# A nanobody against a plant glutathione S-transferase

The starting design is a 118-residue nanobody modelled against a mostly helical face of a flowering-plant glutathione S-transferase.

Target: MATSDLKLLGTWACPYVNRAELALKVKSIEYEFIEDIPYQKSELLLKYNPVHKKIPVLIHGDRPVCESLIIVQYIDDAWATGPSILPSDPYDRALSRFWVAYIDDKWFPTMKQLETASGDEERATVVGKVLEGFALLEEAFVKCSKGKAFFGGDNVGYLDIALGCFLGWVKVAEIIGGGKLLDESKFPGLAGWAERFLSHDVAKDILPDAMKILEFFGKVQAARAAAAATTAAE

Starting design: EVQLVESGGRLVRTGGSLRLSCAASGSISSILVVGWFRQAPGKEREVVALIITVSGKTWHADFVKGRFTISRDNAKNTVYLQMNSLKPEDTAVYYCAAMVKIGRFTYWGQGTQVTVSS

Predicted structure:
């Protein structure tokens, strides 16, 4: 049973916050979610993460844990009697950590370039790089899953959480761009995995679908537009 | 660079209908998404409806579903918001906005006032 002393500071549409939410869900841990407003540095955020000044922040008995993957590993360590998130085998743990590092250091930054790409030519170049990444992640799925449903085997694990939280954002890019990125014909293992992961009880009520993410874009940009108008009037 | 001009806002009675227009000019081929937003006095600006340029696929906020419809006329480079069964809580300044880079509504119109009297 979660206590009043466990809080997660975040924003519902942030994939890094979703990673912490999924880890807590895997462990069946109750917590208080504290919504942080995008593009604002709340007093609470600055108190508990003065170094990076970023969400998510897990606040466990007034002790902060920062950085999404550090939070996931902390949850796995601190609630060790529940289902495990990281693999027990040392090689499988190293492999999972390797692919998660690739996702955060290379694959998702490439995916984010779609946010700044202008025109068809630049978008096509970035799409090509995203697809090269999916080819690598398809190979990772085959190797890490060992023929089972998830990267973590029979159960949702560390690599599933790390990658799966971006699937809605991939779908947004597909919808807006009018083409497939995670194409079943090219990446059958990964596409099948994505369908299973998004429908899993751990994820289905936490991860926003593409249209909810578009709604989030609208809300954030409306707030930014209102702020810019106020500054111009001054 | 994109310019957006809203029109059609006015005073209407509860239960009435109104159509807003958003005329786009400039680099319109770069527009990925057009959205209608609204802001009532003292309230946060909120997204009302979106239309995706490449497919024409639409999205509507739950608070307007069944009452408001976003649409477009590509020949006129104009996006519309048909507003039916208007309620006093629909009173707001309505803005259209354009996304040219994924995740950013960079271009905004000046807004058009809609007032719904009881």
């Amino acid at each position: 049973m979660a206590t009043s002393d466990l809080k997660l500071l975040g924003t519902w549409a942030c994939p890094y916050v979703n990673r912490a939410e999924l880890a807590l869900k895997v462990k069946s841990i109750e917590y208080e979610f504290i919504e942080d407003i995008p593009y604002q540095k709340s007093e609470l955020l600055l108190k508990y993460n003065p170094v990076h000044k970023k969400i998510p922040v897990l606040i466990h008995g007034d002790r902060p844990v920062c950085e999404s993957l550090i939070i996931v590993q902390y949850i796995d360590d601190a609630w060790a009697t529940g289902p495990s998130i990281l693999p027990s085998d040392p090689y499988d743990r190293a492999l999972s950590r390797f692919w998660v590092a690739y996702i955060d250091d290379k694959w998702f930054p490439t995916m984010k370039q779609l946010e700044t790409a202008s025109g068809d030519e630049e978008r096509a170049t970035v799409v090509g790089k995203v697809l090269e990444g999916f080819a690598l992640l398809e190979e990772a799925f085959v190797k890490c899953s060992k023929g089972k449903a998830f990267f973590g085997g029979d159960n949702v694990g560390y690599l599933d959480i790390a990658l799966g939280c971006f699937l809605g954002w991939v779908k947004v890019a597909e919808i807006i761009g009018g083409g497939k990125l995670l194409d079943e014909s090219k990446f059958p293992g990964l596409a099948g995995w994505a369908e299973r992961f998004l429908s899993h009880d751990v994820a289905k009520d936490i991860l926003p679908d593409a249209m909810k993410i578009l709604e989030f874009f609208g809300k954030v940009q409306a707030a930014r537009a209102a702020a810019a108008a106020t500054t111009a009037a001054e | 660079e994109v310019q957006l001009v809203e029109s059609g806002g006015r005073l209407v009675r509860t239960g009435g209908s109104l159509r807003l227009s958003c005329a786009a000019s400039g680099s319109i081929s770069s527009i990925l998404v057009v959205g209608w937003f609204r802001q009532a006095p003292g309230k946060e600006r909120e997204v009302v409806a979106l239309i995706i340029t490449v497919s024409g696929k639409t999205w509507h906020a739950d608070f307007v579903k069944g009452r408001f419809t976003i649409s477009r006329d590509n020949a006129k480079n104009t996006v519309y918001l048909q507003m039916n069964s208007l309620k006093p809580e629909d009173t707001a300044v309505y803005y259209c906005a354009a996304m040219v880079k994924i995740g950013r509504f960079t271009y905004w119109g000046q807004g058009t006032q809609v007032t719904v009297s009881s």

The binder's three variable loops, CDR1 to CDR3, gather around target I175 and I176. CDR2, CDR3 and the framework also meet a helical stretch from target M211 to A225. Numbering is sequential along each chain, not by an antibody scheme.

All structures and outcomes here are computed, not measured. Each step modifies the best design so far, and only replacements that improve on it carry forward.

## F to W at position 105

Binder F105, in CDR3, rests against target G218 and Q221. How does a tryptophan variant fare?

It is predicted to fare worse. W105 reaches target F217 and hydrogen-bonds to Q221 and the L214 backbone, but binder F37, W59 and W108 lose contacts. The larger ring may shift the interface.

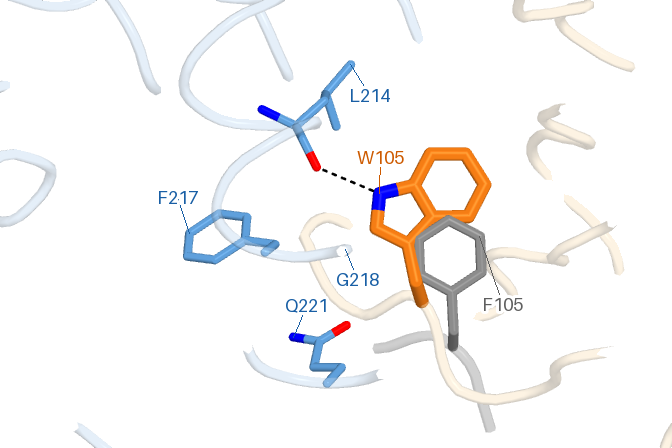
F to W at position 105, old side chain gray and new orange, with target L214, F217, G218 and Q221 in blue. Dashes in these pictures mark polar contacts in a single prediction; the discussion ignores those that don't recur across predictions.

## L to E at position 50

Binder L50, in CDR2, touches target L214. What impact does glutamate have on binding?

A strongly negative one is predicted, and no reliable binding arrangement emerges. Burying a charge against leucine is probably costly.

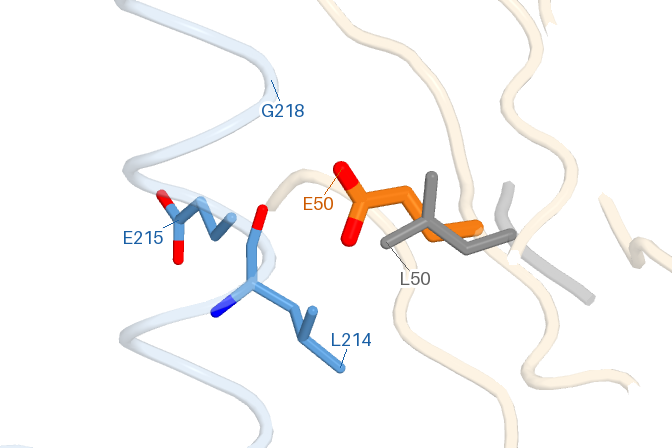
L to E at position 50, with target L214, E215 and G218.

## V to W at position 33

Binder V33, in CDR1, sits against target I176. How does tryptophan affect the favourability of binding?

Predicted favourability falls sharply, leaving the binder's placement uncertain. The bulky ring probably lacks room.

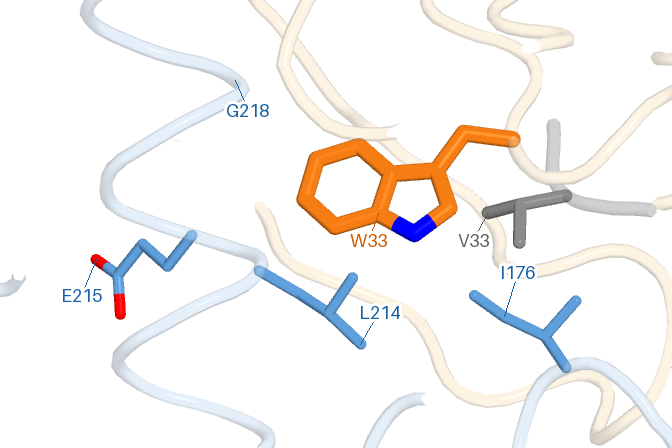
V to W at position 33, with target I176 and L214.

## L to F at position 32, W to R at position 59

Binder L32 touches target I176, while W59 lies against target M211 and E215. How does this pair fare?

It is predicted to fare better, and both replacements carry forward. F32 adds target R123, and R59 adds target K212 and a salt bridge to E215. Elsewhere, binder V47 and I52 gain contacts, and K101 hydrogen-bonds to target S118. Broader packing and charge pairing may both help, but their contributions cannot be separated.

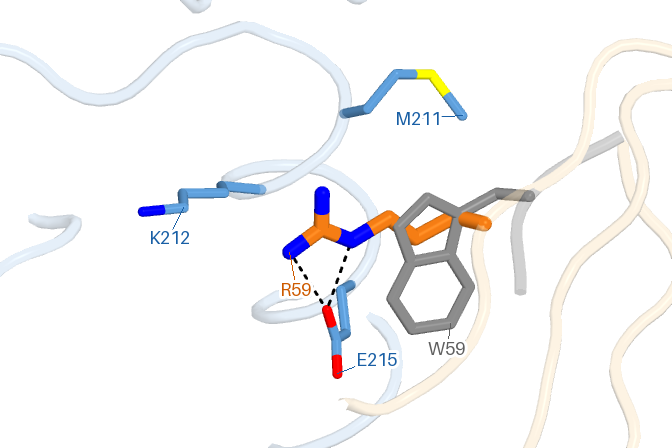
W to R at position 59, with target M211, K212 and E215.

## F to A at position 32, K to S at position 101

Binder F32 meets target R123 and I176, and K101 meets target T116 and S118. What is the impact of shortening both?

It is predicted to be negligible, so neither replacement is kept. A32 retains target I176, while S101 only grazes E115 and I176. New contacts from binder M99 and I102 may offset losses here and at V33, I52 and V54.

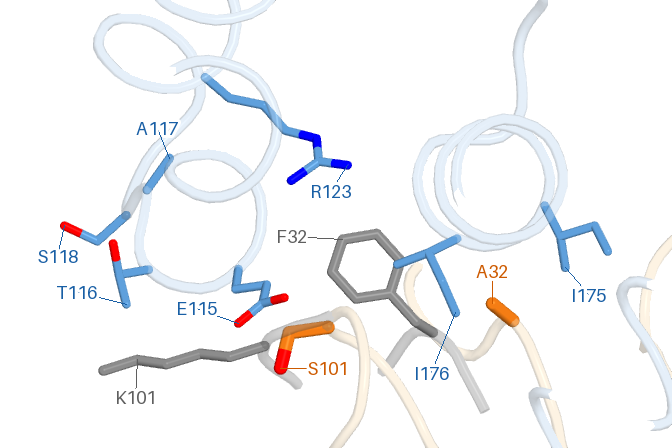
F to A at position 32 and K to S at position 101, with target T116, S118, R123 and I176.

## V to I at position 33

Binder V33 still touches target I176. Does isoleucine make binding more or less favourable?

Far less, in the prediction, with no dependable fit. Isoleucine adds just one carbon, so this result and the tryptophan one suggest a tight space.

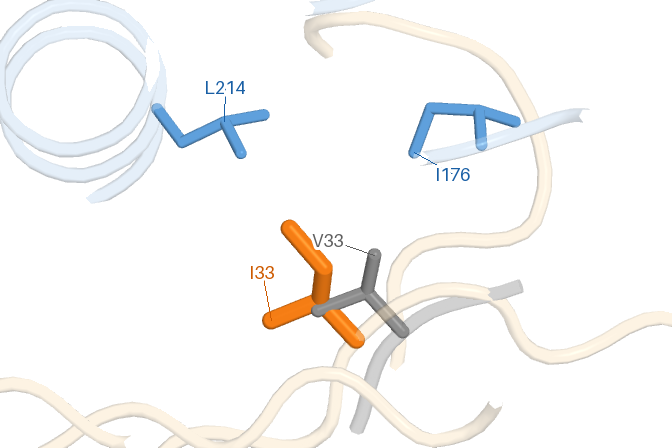
V to I at position 33, with target I176 and L214.

## M to V at position 99, V to L at position 100

Binder M99 contacts target I176, while V100 has no consistent partner. How does this variant compare?

It is predicted to fare far worse, without a convincing complex. Valine may lack methionine's reach, or leucine may disturb CDR3.

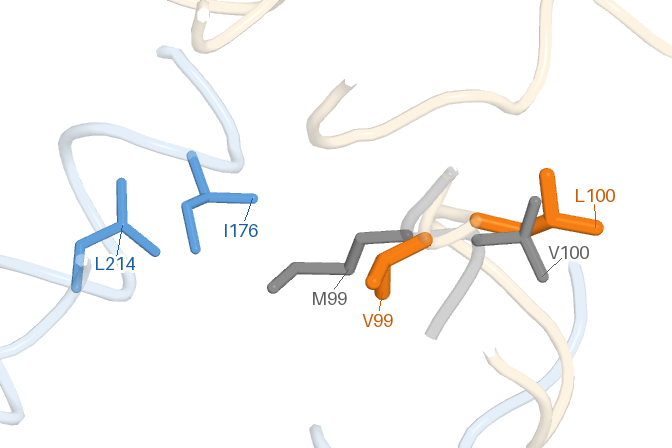
M to V at position 99 and V to L at position 100, with target I176 and L214.

## F to I at position 105

Binder F105 covers target G218 and Q221. What does isoleucine do to binding?

The predicted impact is strongly negative, and the pose is unresolved. Glycine leaves a flat patch on a helix, which probably suits a ring better than a branched chain.

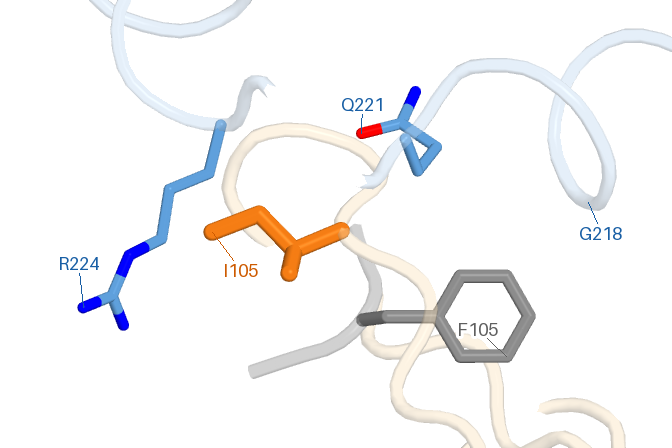
F to I at position 105, with target G218, Q221 and R224.

## V to Y at position 54, R to K at position 59

Binder V54 touches target G178, and R59 meets target M211, K212 and E215. How does favourability respond?

It is predicted to go down. Y54 still touches G178, but K59 keeps only M211. The lost salt bridge may explain this, since lysine is shorter than arginine, though the tyrosine could also contribute.

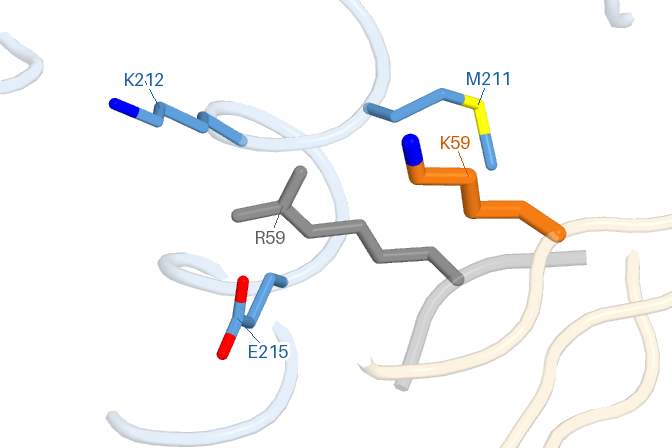
R to K at position 59, with target M211, K212 and E215.

## R to W at position 59, F to W at position 105

Binder R59 pairs with target E215, and F105 lies over target G218 and Q221. How do two tryptophans fare?

Far worse, by prediction, with no trustworthy placement. Losing the charge pair may compound the cost of W105 seen earlier.

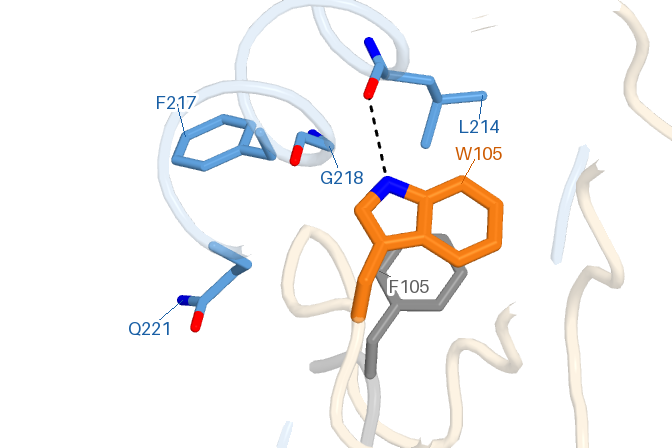
F to W at position 105, with target L214, F217, G218 and Q221.

## R to V at position 59, F to S at position 105

Binder R59 and F105 meet the target helix around E215 and G218, respectively. What impact do small side chains have?

A strongly negative one is expected, and the complex is poorly defined. Valine cannot form a salt bridge and serine offers little surface, so either could be responsible.

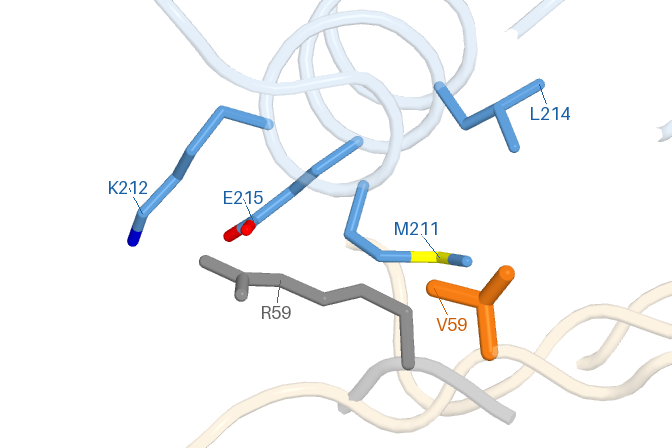
R to V at position 59, with target M211, K212, L214 and E215.

## L to N at position 50, M to L at position 99

Binder L50 touches target L214 and E215, and M99 touches target I176. What happens to the favourability of binding?

Computed favourability drops steeply, with no clear docking position. Polar asparagine may suit L214 poorly, although the replacement at 99 could matter too.

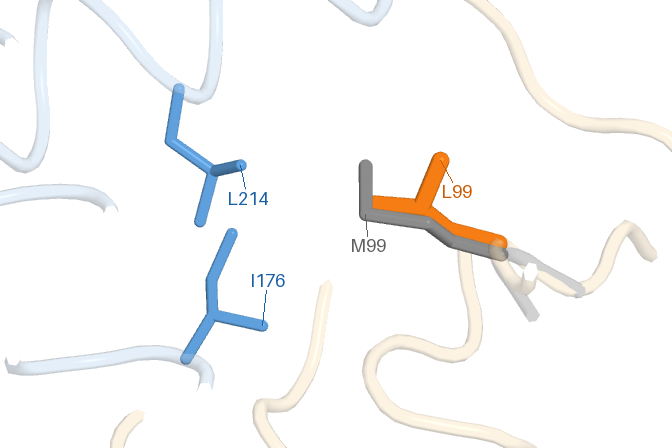
M to L at position 99, with target I176 and L214.

## G to K at position 103

Binder G103, in CDR3, only brushes target F217 and Q221. How does lysine fare?

It is predicted to fare better and carries forward. K103 lies against target W169 and F217 and forms a salt bridge with E115, while binder M99 and I102 gain contacts. Lysine probably suits this spot because its hydrocarbon stem can cover aromatic rings while its charged tip reaches the acid.

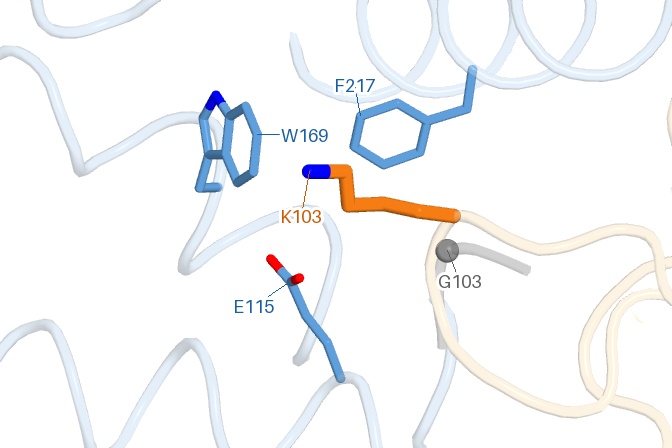
G to K at position 103, with target E115, W169 and F217.

## T to D at position 106

Binder T106, also in CDR3, makes no lasting target contact. What is the impact of aspartate?

It is predicted to be positive, and the replacement is kept. D106 has no regular partner either. Binder R59 picks up target K212, while K101 loses target T116 and I102 loses target A173. These contacts do not explain the gain.

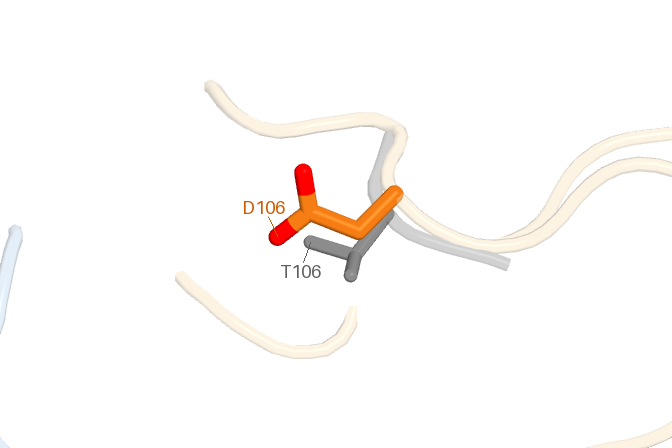
T to D at position 106, with no target residue close enough to draw.

## L to R at position 50

Binder L50 sits against target L214 and E215. How does arginine affect favourability?

It falls sharply in the prediction, and no reliable pose appears. Despite the nearby acid, this position seems to need a hydrophobic side chain, consistent with the glutamate and asparagine variants.

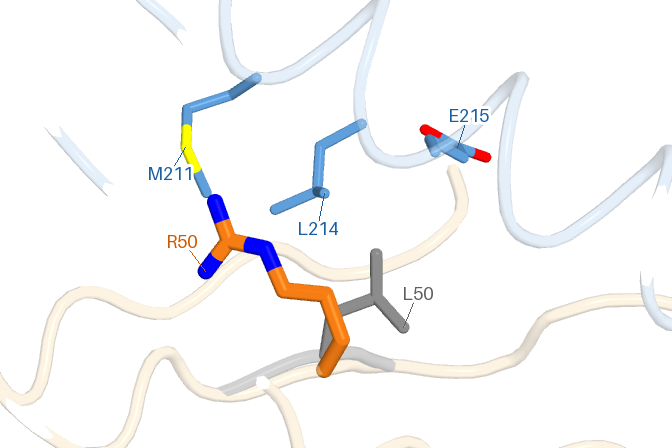
L to R at position 50, with target M211, L214 and E215.

## R to N at position 104, F to H at position 105

Binder R104 skims target Q221, while F105 covers target G218 and Q221 and hydrogen-bonds to the latter through its own backbone. How does this pair fare?

It is predicted to fare far worse, with an uncertain placement. Histidine's smaller, more polar ring may be a poor substitute, though N104 is not tested alone.

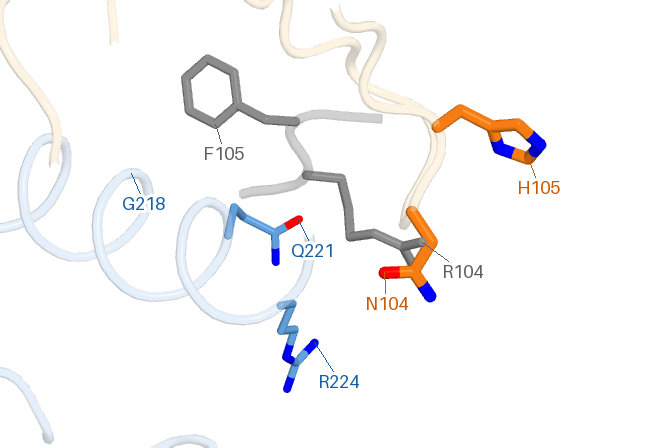
R to N at position 104 and F to H at position 105, with target G218, Q221 and R224.

## What this target wants

The best design overall carries F32, R59, K103 and D106. It ranks far above the start, with a confidently predicted interface.

Final design: EVQLVESGGRLVRTGGSLRLSCAASGSISSIFVVGWFRQAPGKEREVVALIITVSGKTRHADFVKGRFTISRDNAKNTVYLQMNSLKPEDTAVYYCAAMVKIKRFDYWGQGTQVTVSS

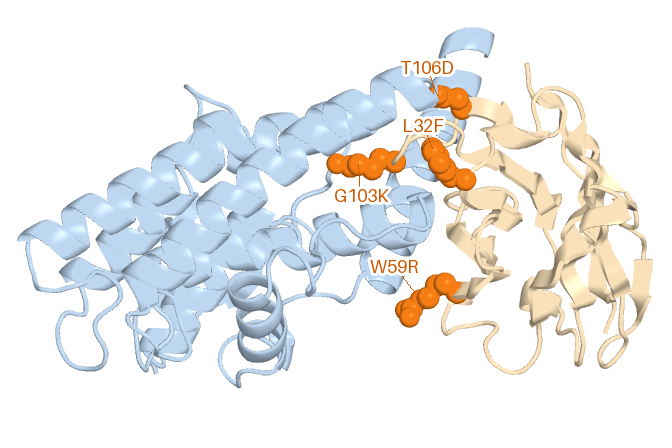
The final complex, target pale blue and binder pale orange, with side chains that differ from the start as orange spheres.

The predictions favor a closely fitted hydrophobic centre: small V33 against target I176 and L214, nonpolar L50 against target L214, and the flat ring of F105 over target G218 and Q221. Binder F32, I52 and I102 extend this surface, while framework F37, V47 and W108 line the target helix.

Around that centre, they favor long, positive side chains that reach target acids, with R59 meeting E215 and K103 meeting E115. Aspartate at binder position 106 is also preferred, for reasons the contacts leave open.

They argue against enlarging binder V33, putting a charge at position 50, or trading F105 for a bigger ring or a branched chain. Variants that replace M99 or R59 also rank lower, though each carries another replacement that may share the blame.